Student: How does a nanobody hold a site where charged side chains and an exposed strand backbone lie beside a hydrophobic patch? The target is the photosystem II reaction center Psb28 protein of Synechococcus elongatus.

Target: MSAAIQFTRGIDEPVVPDVRLTRSRDGQNGTATFYFDEPQALVGEVRQDITGMYLLDDEGELATREVKAKFINGQPAGLEAVYLMRSPEEWDRFMRFMQRYAEANGLGFTEA

Starting nanobody: EVQLVESGGGLVQPGGSLRLSCAASGFNIEYYINSWVRQAPGKGLEWIGRIYFNGSTNYNPSLKSLVTISRDNSKNTLYLQMNSLRAEDTATYYCATSPPFTPRPDRFDYWGQGTTVTVSS

Computed backbone of the complex, before any changes:
Amino acid sequence: MSAAIQFTRGIDEPVVPDVRLTRSRDGQNGTATFYFDEPQALVGEVRQDITGMYLLDDEGELATREVKAKFINGQPAGLEAVYLMRSPEEWDRFMRFMQRYAEANGLGFTEA
Amino acid sequence: EVQLVESGGGLVQPGGSLRLSCAASGFNIEYYINSWVRQAPGKGLEWIGRIYFNGSTNYNPSLKSLVTISRDNSKNTLYLQMNSLRAEDTATYYCATSPPFTPRPDRFDYWGQGTTVTVSS
Repeated sequence: MSAAIQFTRGIDEPVVPDVRLTRSRDGQNGTATFYFDEPQALVGEVRQDITGMYLLDDEGELATREVKAKFINGQPAGLEAVYLMRSPEEWDRFMRFMQRYAEANGLGFTEA
Repeated sequence: EVQLVESGGGLVQPGGSLRLSCAASGFNIEYYINSWVRQAPGKGLEWIGRIYFNGSTNYNPSLKSLVTISRDNSKNTLYLQMNSLRAEDTATYYCATSPPFTPRPDRFDYWGQGTTVTVSS
């Protein structure tokens, strides 16, 4: 497994998110916000018990419990997840995951 | 306040070269996908190319031999180098941003006001 995102352990989420980053000027704090449009974990036929977001690669797992559903016209439409980084080391580890995930999902790093 | 401000446009002769700049404020361009787009008078928008979070680039195939996109993260500035300019390259040139990791890098969160390039004898 090169890199994957899960909302239920063992079940890879096939929908690729938009991810936005912020970082403090001193580099000690950062935030990654993930936006999933109609992810399988939310809009699939069988409802999953979404208790967090798990970021998996060959270095292991990163996790957050900050996951919220988004609704349009009263219907579940997306998931928003927030991953906090409280050190330069956590930022660097997260960025290695994102590089692997982007490569695995063709997010422009390897395509012309 | 987020701003993108293009500069470096002007009049250039056919065959000439020009470098455009896009100064960003209110956010850090290093953490976004940054694109150049142009609009010729009376025409629609034409994508020129983009630079991704990791520094890799992707260009419109019809323009790739004529343009180079770069950035200087320490100056929070995006650049477009254009060479061998022709009359059809006359346009307003815009810089724009997208989230750093997205399946839709052609969806832009922010745009600049544009800078005009005129290629004329």

Tutor: It has to cover nonpolar surface while finding partners for the polar groups it takes out of water. Every structure and binding effect we discuss is computed, not measured. Numbering runs sequentially along each chain, without an antibody scheme. Each mutant is built on the best design so far, the incumbent, and compared with it.

Student: What does Y52W do in the binder's CDR2?

Tutor: It ranks level with the start and is not kept. Tyrosine rests on target G108, whereas the larger tryptophan also reaches L107 and F109 and hydrogen-bonds to the G108 backbone. Other contacts come and go, so the extra coverage may simply be a trade.

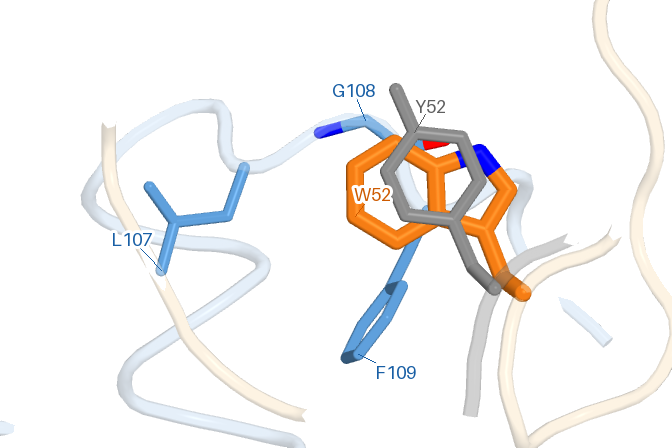
Binder Y52W beside target L107, G108 and F109, with the old side chain gray, the new one orange and target residues blue. The close-ups each come from a single predicted structure, whose polar contacts are dashed; a bond that most other predictions lack is treated as absent in the text.

Student: What about Y52L with P99L and T102S in CDR3?

Tutor: That mutant ranks worse. In the incumbent, binder Y52 touches target G108, P99 lies against target D18 and R20, and T102 hydrogen-bonds to D18. The mutant cannot be placed reliably, and this result cannot divide the blame.

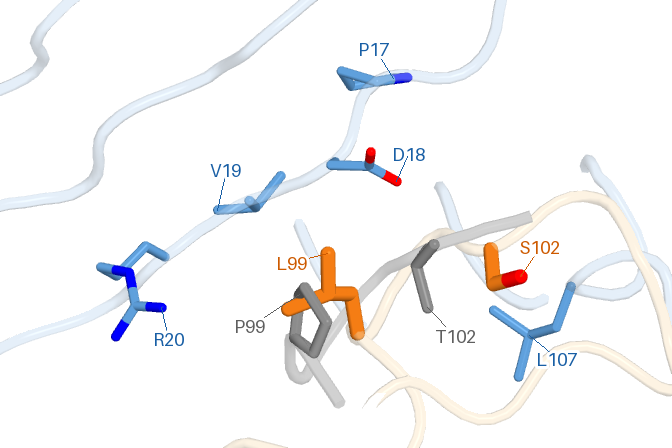
Binder P99L and T102S near target D18, V19 and R20.

Student: And N54S in CDR2?

Tutor: There is no appreciable change, so the incumbent stays. Asparagine leans on target F109; the shorter serine hydrogen-bonds to that residue's backbone and touches T110. Some CDR3 contacts with the target strand disappear, perhaps offsetting the additions.

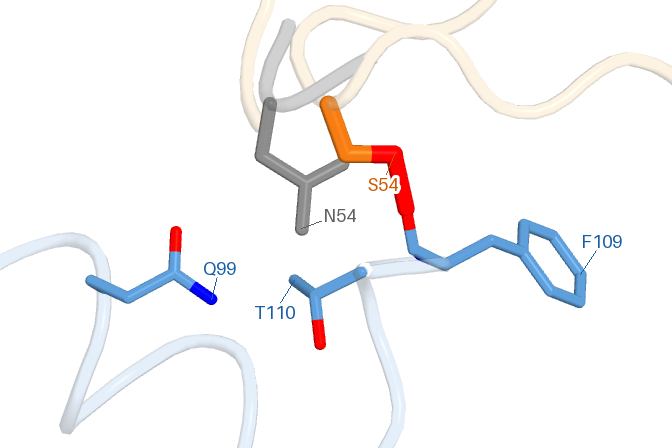
Binder N54S with target Q99, F109 and T110.

Student: How does its neighbor respond to F53V?

Tutor: The mutant scores about the same and is set aside. Phenylalanine spans target L21, M95 and F109. The smaller valine retains only F109, adding a hydrogen bond between their backbones. The binder shifts and its Y31 reaches target M95, which may compensate for the missing ring.

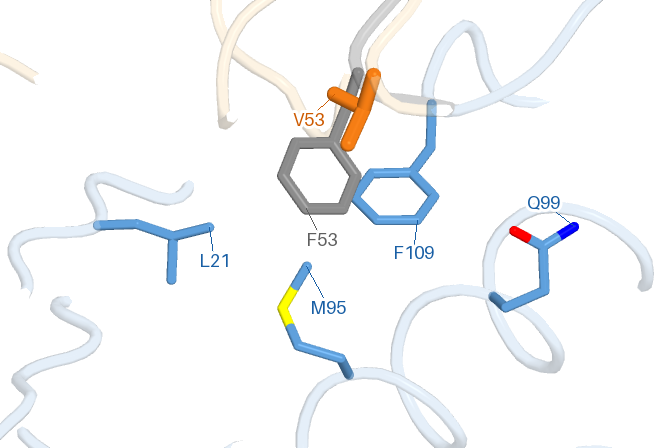
Binder F53V among target L21, M95 and F109.

Student: What happens with T102S alone?

Tutor: It gives a predicted loss. Threonine hydrogen-bonds to target D18, and serine has a hydroxyl too, yet no dependable binding arrangement emerges. Threonine's branching methyl may help orient the hydroxyl or steady the loop.

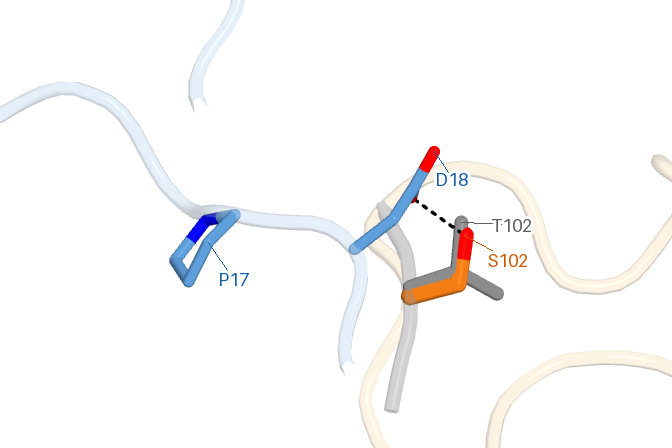
Binder T102S next to target P17 and D18.

Student: And P99Q?

Tutor: It scores below the incumbent. Proline sits against target D18 and R20, while glutamine's placement is uncertain. Because proline's ring restricts the backbone, a flexible replacement could leave CDR3 less ready to meet the strand.

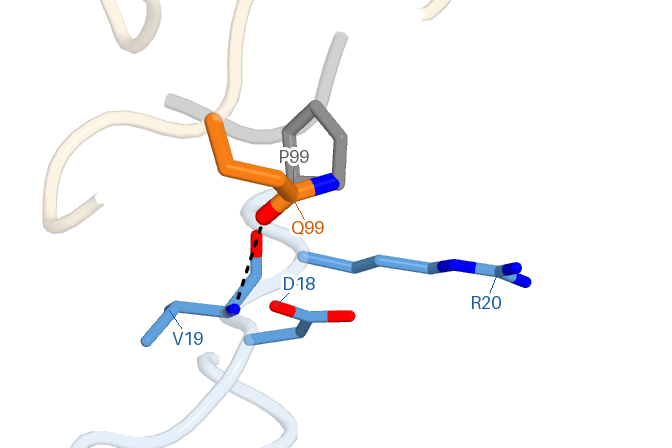
Binder P99Q alongside target D18, V19 and R20.

Student: Farther along CDR3, what comes of P103R?

Tutor: The ranking hardly moves, and proline stays. Either residue contacts target V16, so this position seems to tolerate quite different chemistry. Arginine's hydrocarbon stem may stand in for the ring.

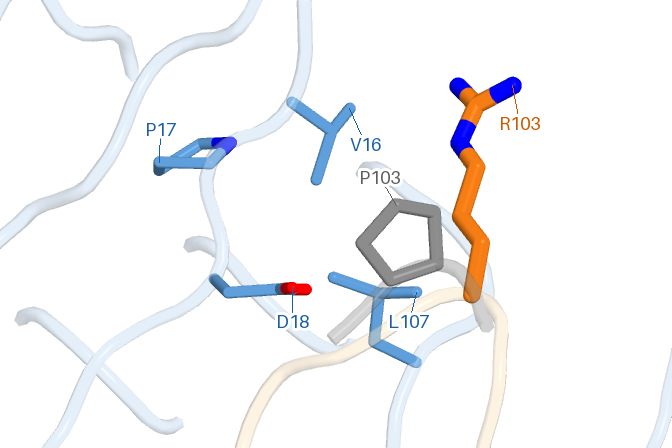
Binder P103R near target V16, P17 and D18.

Student: How does P99E fare?

Tutor: It ranks far worse. No trustworthy model shows what replaces proline's contacts with target D18 and R20. Glutamate could in principle pair with R20, but repulsion from D18, added to the loss of rigidity, might explain a larger penalty than glutamine's.

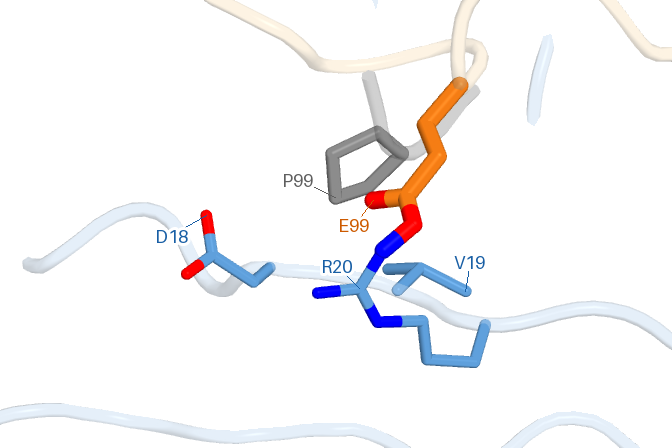
Binder P99E with target D18, V19 and R20.

Student: What does Y31F do in CDR1?

Tutor: It brings a predicted gain and becomes the incumbent. Tyrosine contacts target R23 and W91; phenylalanine keeps both and adds L21. Dropping the hydroxyl plausibly lets the ring settle against nonpolar surface without stripping water from a polar group.

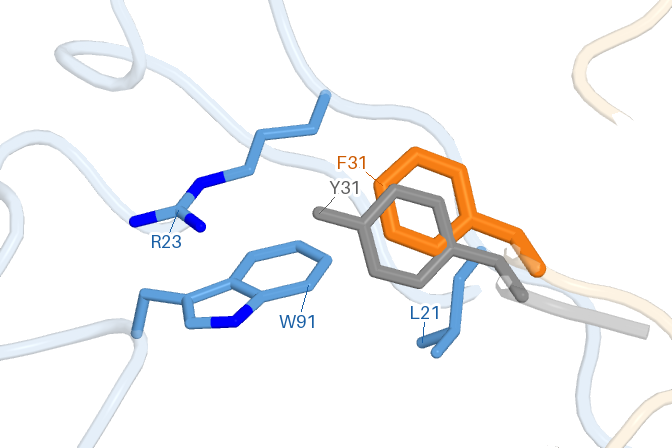
Binder Y31F among target L21, R23 and W91.

Student: With F31 in place, what about Y52W?

Tutor: It ranks slightly worse, so tyrosine remains. Here tyrosine covers target G108 and F109, while tryptophan covers L107 and G108. New contacts elsewhere, including a salt bridge from binder R104 to target D37, yield no net benefit. Giving up F109 may be the cost.

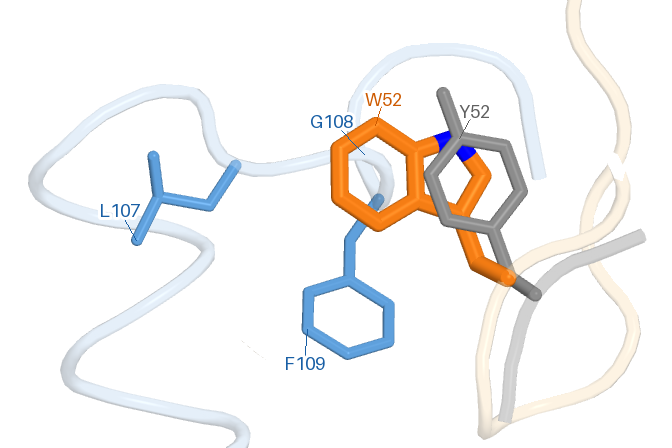
Binder Y52W against target L107, G108 and F109.

Student: Suppose CDR3 takes P99M, P100L and F101W together?

Tutor: The predicted loss is large. The incumbent's prolines line the target strand from D18 to L21. Binder F101 makes a backbone hydrogen bond with target V19 and nestles among M95, M98, A102 and F109. The mutant's position is unresolved; a looser, bulkier loop may fit poorly, but no substitution can be singled out.

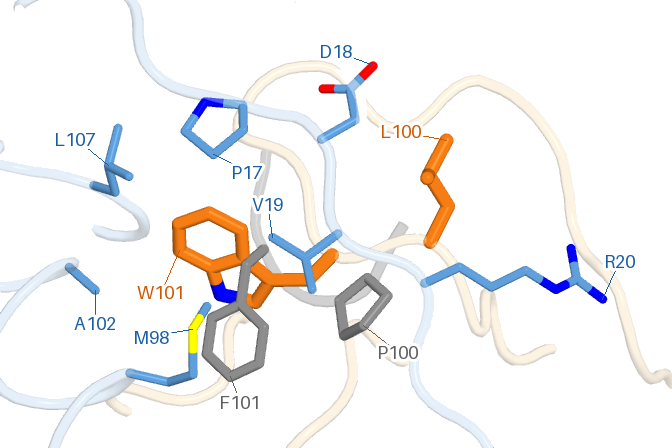
Binder F101W and P100L near target V19, R20, M98 and A102.

Student: What about D109M in the binder's CDR3?

Tutor: The modelled interaction gets weaker. Aspartate forms a salt bridge with target R20. Methionine still touches that arginine but cannot complement its charge, which suggests that contact alone is insufficient here.

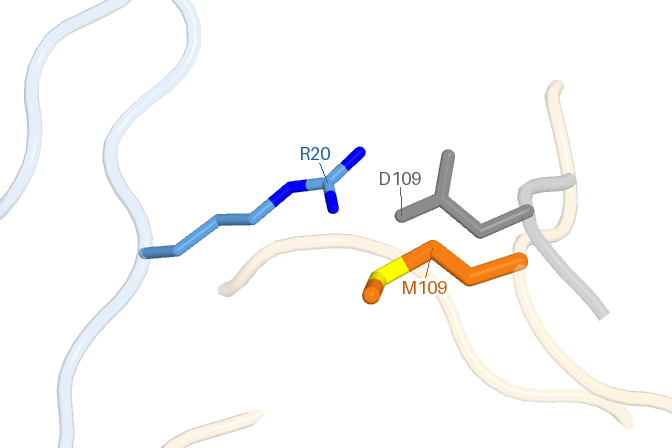
Binder D109M beside target R20.

Student: And P100A?

Tutor: It scores far above the incumbent and takes over, carrying F31 along. Proline rests against target V19, R20 and L21. Alanine keeps the L21 contact and forms a backbone hydrogen bond with V19. Proline has no amide hydrogen to donate, so restoring one probably lets the loop pair better with the target strand.

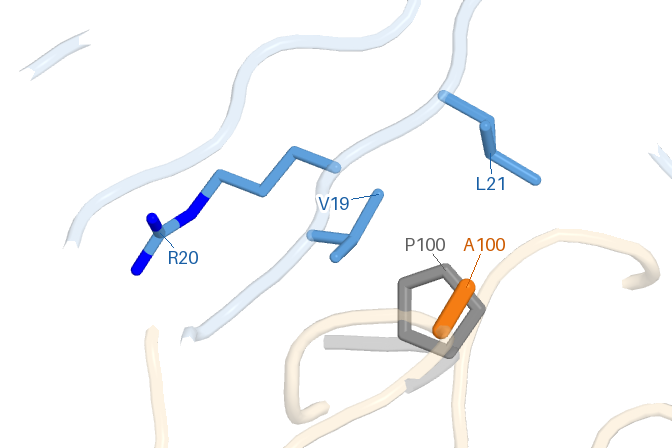
Binder P100A along target V19, R20 and L21.

Student: On that background, what does D109A do?

Tutor: It produces a large predicted loss. The salt bridge to target R20 disappears, and alanine only grazes that residue. Binder N54 gains contacts with target F109 and A112, apparently too little to compensate. As with methionine, the missing charge is the likely cause.

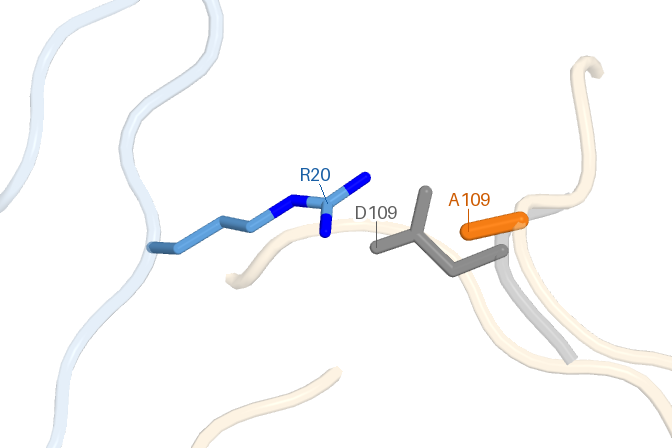
Binder D109A with target R20.

Student: What follows from combining N54G, S56R and F108Y?

Tutor: The mutant ranks slightly better, and all three are carried forward. In CDR2, glycine gives up asparagine's contact with target F109. Serine 56 only brushes target G108 and T110, whereas the long arginine lies along T110, E111 and A112. Binder position 108 in CDR3 has no persistent contact either way, and F101 loses target M95. A positive charge near E111 could help, but the substitutions are not separated.

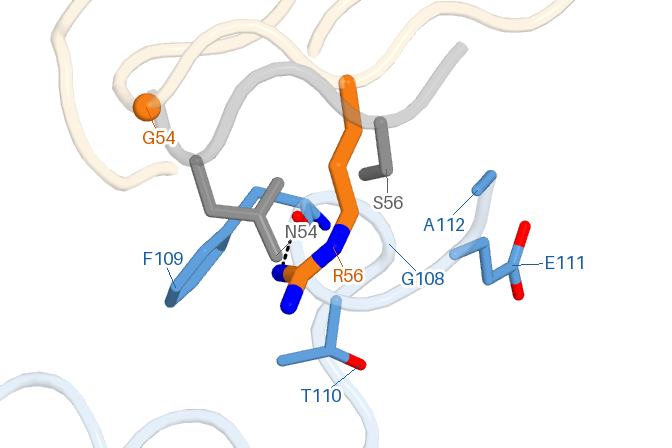
Binder S56R and N54G near target F109, T110, E111 and A112.

Student: How does Y52W behave in this altered CDR2?

Tutor: It roughly ties with the incumbent and is not adopted. Tryptophan retains target G108 but exchanges F109 for A112. Across these backgrounds, the larger ring seems to redistribute contacts without improving the fit.

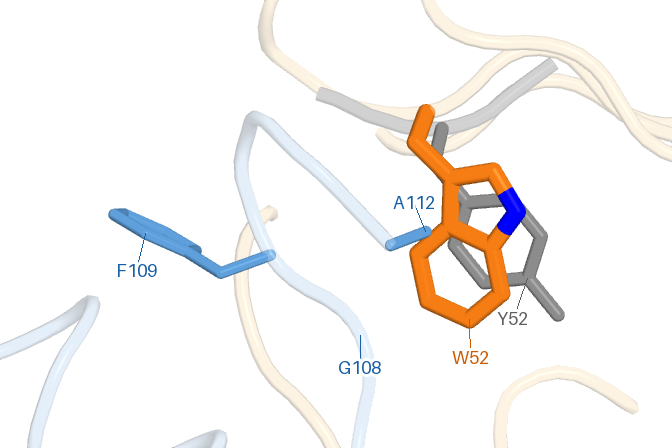
Binder Y52W beside target G108, F109 and A112.

Student: What about F31V, F101L and D109Q together?

Tutor: The modelled interaction gets much weaker. The binder shifts, and valine keeps target L21 and W91 but loses R23. Leucine preserves the backbone bond to target V19 while trading F109 for Y101, A102 and L107. Glutamine scarcely reaches target R20. Losing the salt bridge fits the earlier penalties, although removing either aromatic ring may also matter.

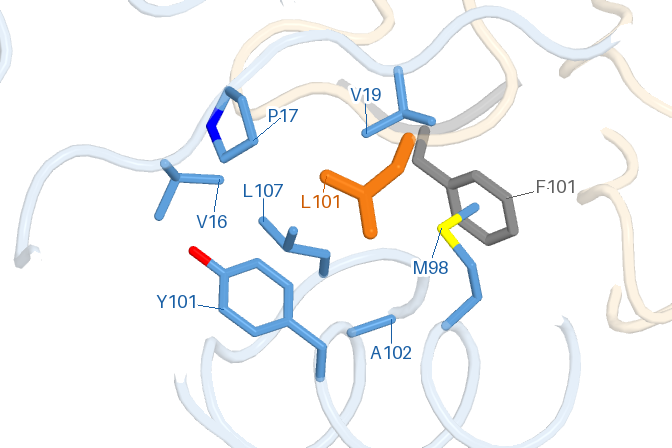
Binder F101L among target V19, M98, Y101, A102 and L107.

Student: And R107S in CDR3?

Tutor: The result is essentially neutral, so arginine stays. Neither side chain holds a lasting contact with the target, which probably explains the tolerance despite some rearranged contacts elsewhere.

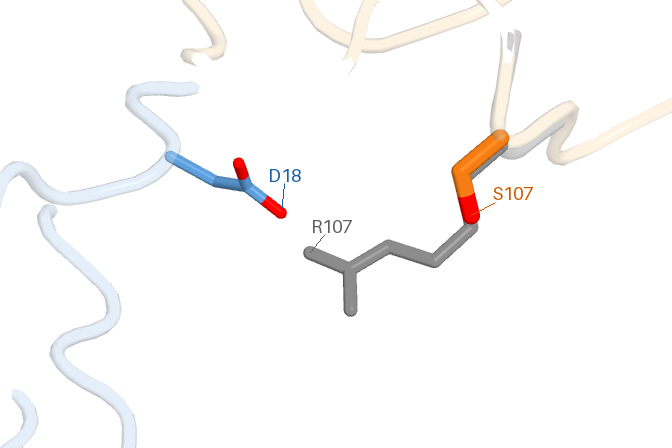
Binder R107S shown with target D18.

Student: What does R56Y do?

Tutor: It scores about even, leaving the incumbent in place. Arginine runs along target T110, E111 and A112, while tyrosine touches only A112. Binder F53 picks up target T110, and F101 adds target V16 and Y101, possibly compensating. A positive charge at binder position 56 therefore appears optional.

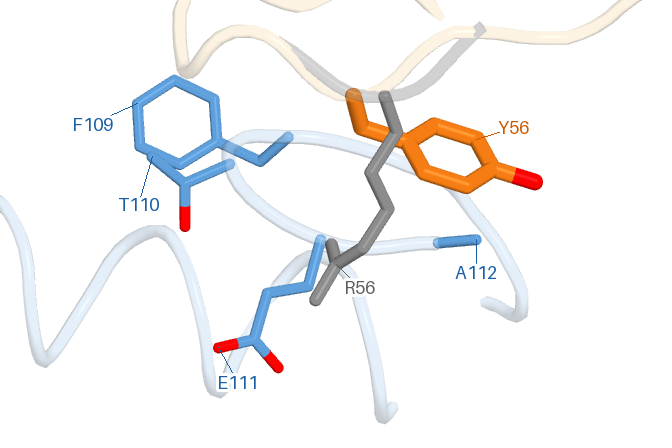
Binder R56Y near target T110, E111 and A112.

Student: Which design ranks best overall?

Tutor: The one carrying Y31F, N54G, S56R, P100A and F108Y. It ranks far better than the start, and its interface is predicted with confidence.

Final nanobody: EVQLVESGGGLVQPGGSLRLSCAASGFNIEFYINSWVRQAPGKGLEWIGRIYFGGRTNYNPSLKSLVTISRDNSKNTLYLQMNSLRAEDTATYYCATSPAFTPRPDRYDYWGQGTTVTVSS

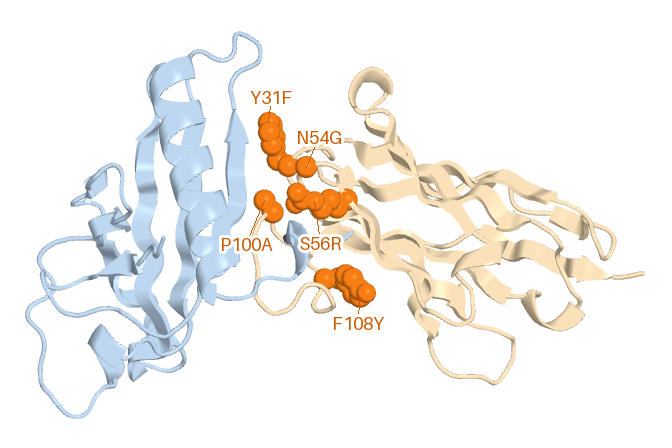
The whole final complex, with the target pale blue, the binder pale orange and side chains that differ from the start as orange spheres.

Student: So what does this target want from a binder?

Tutor: The predictions favor a CDR3 whose backbone pairs with target V19 through binder A100 and F101, with the F101 ring against target M98 and F109. Position 100 does better with small alanine, whose backbone can donate a hydrogen bond, than with proline. Around it, they favor rigid P99 against the strand, T102 hydrogen-bonding to target D18, and acidic D109 opposite target R20. In CDR1, phenylalanine at 31 suits target L21, R23 and W91 better than tyrosine does.

CDR2 looks more permissive: positions 53, 54 and 56 accept other side chains, while enlarging Y52 to tryptophan offers no predicted gain. The changes to avoid are neutralizing binder D109, trimming T102 to serine, and replacing P99, especially with glutamate.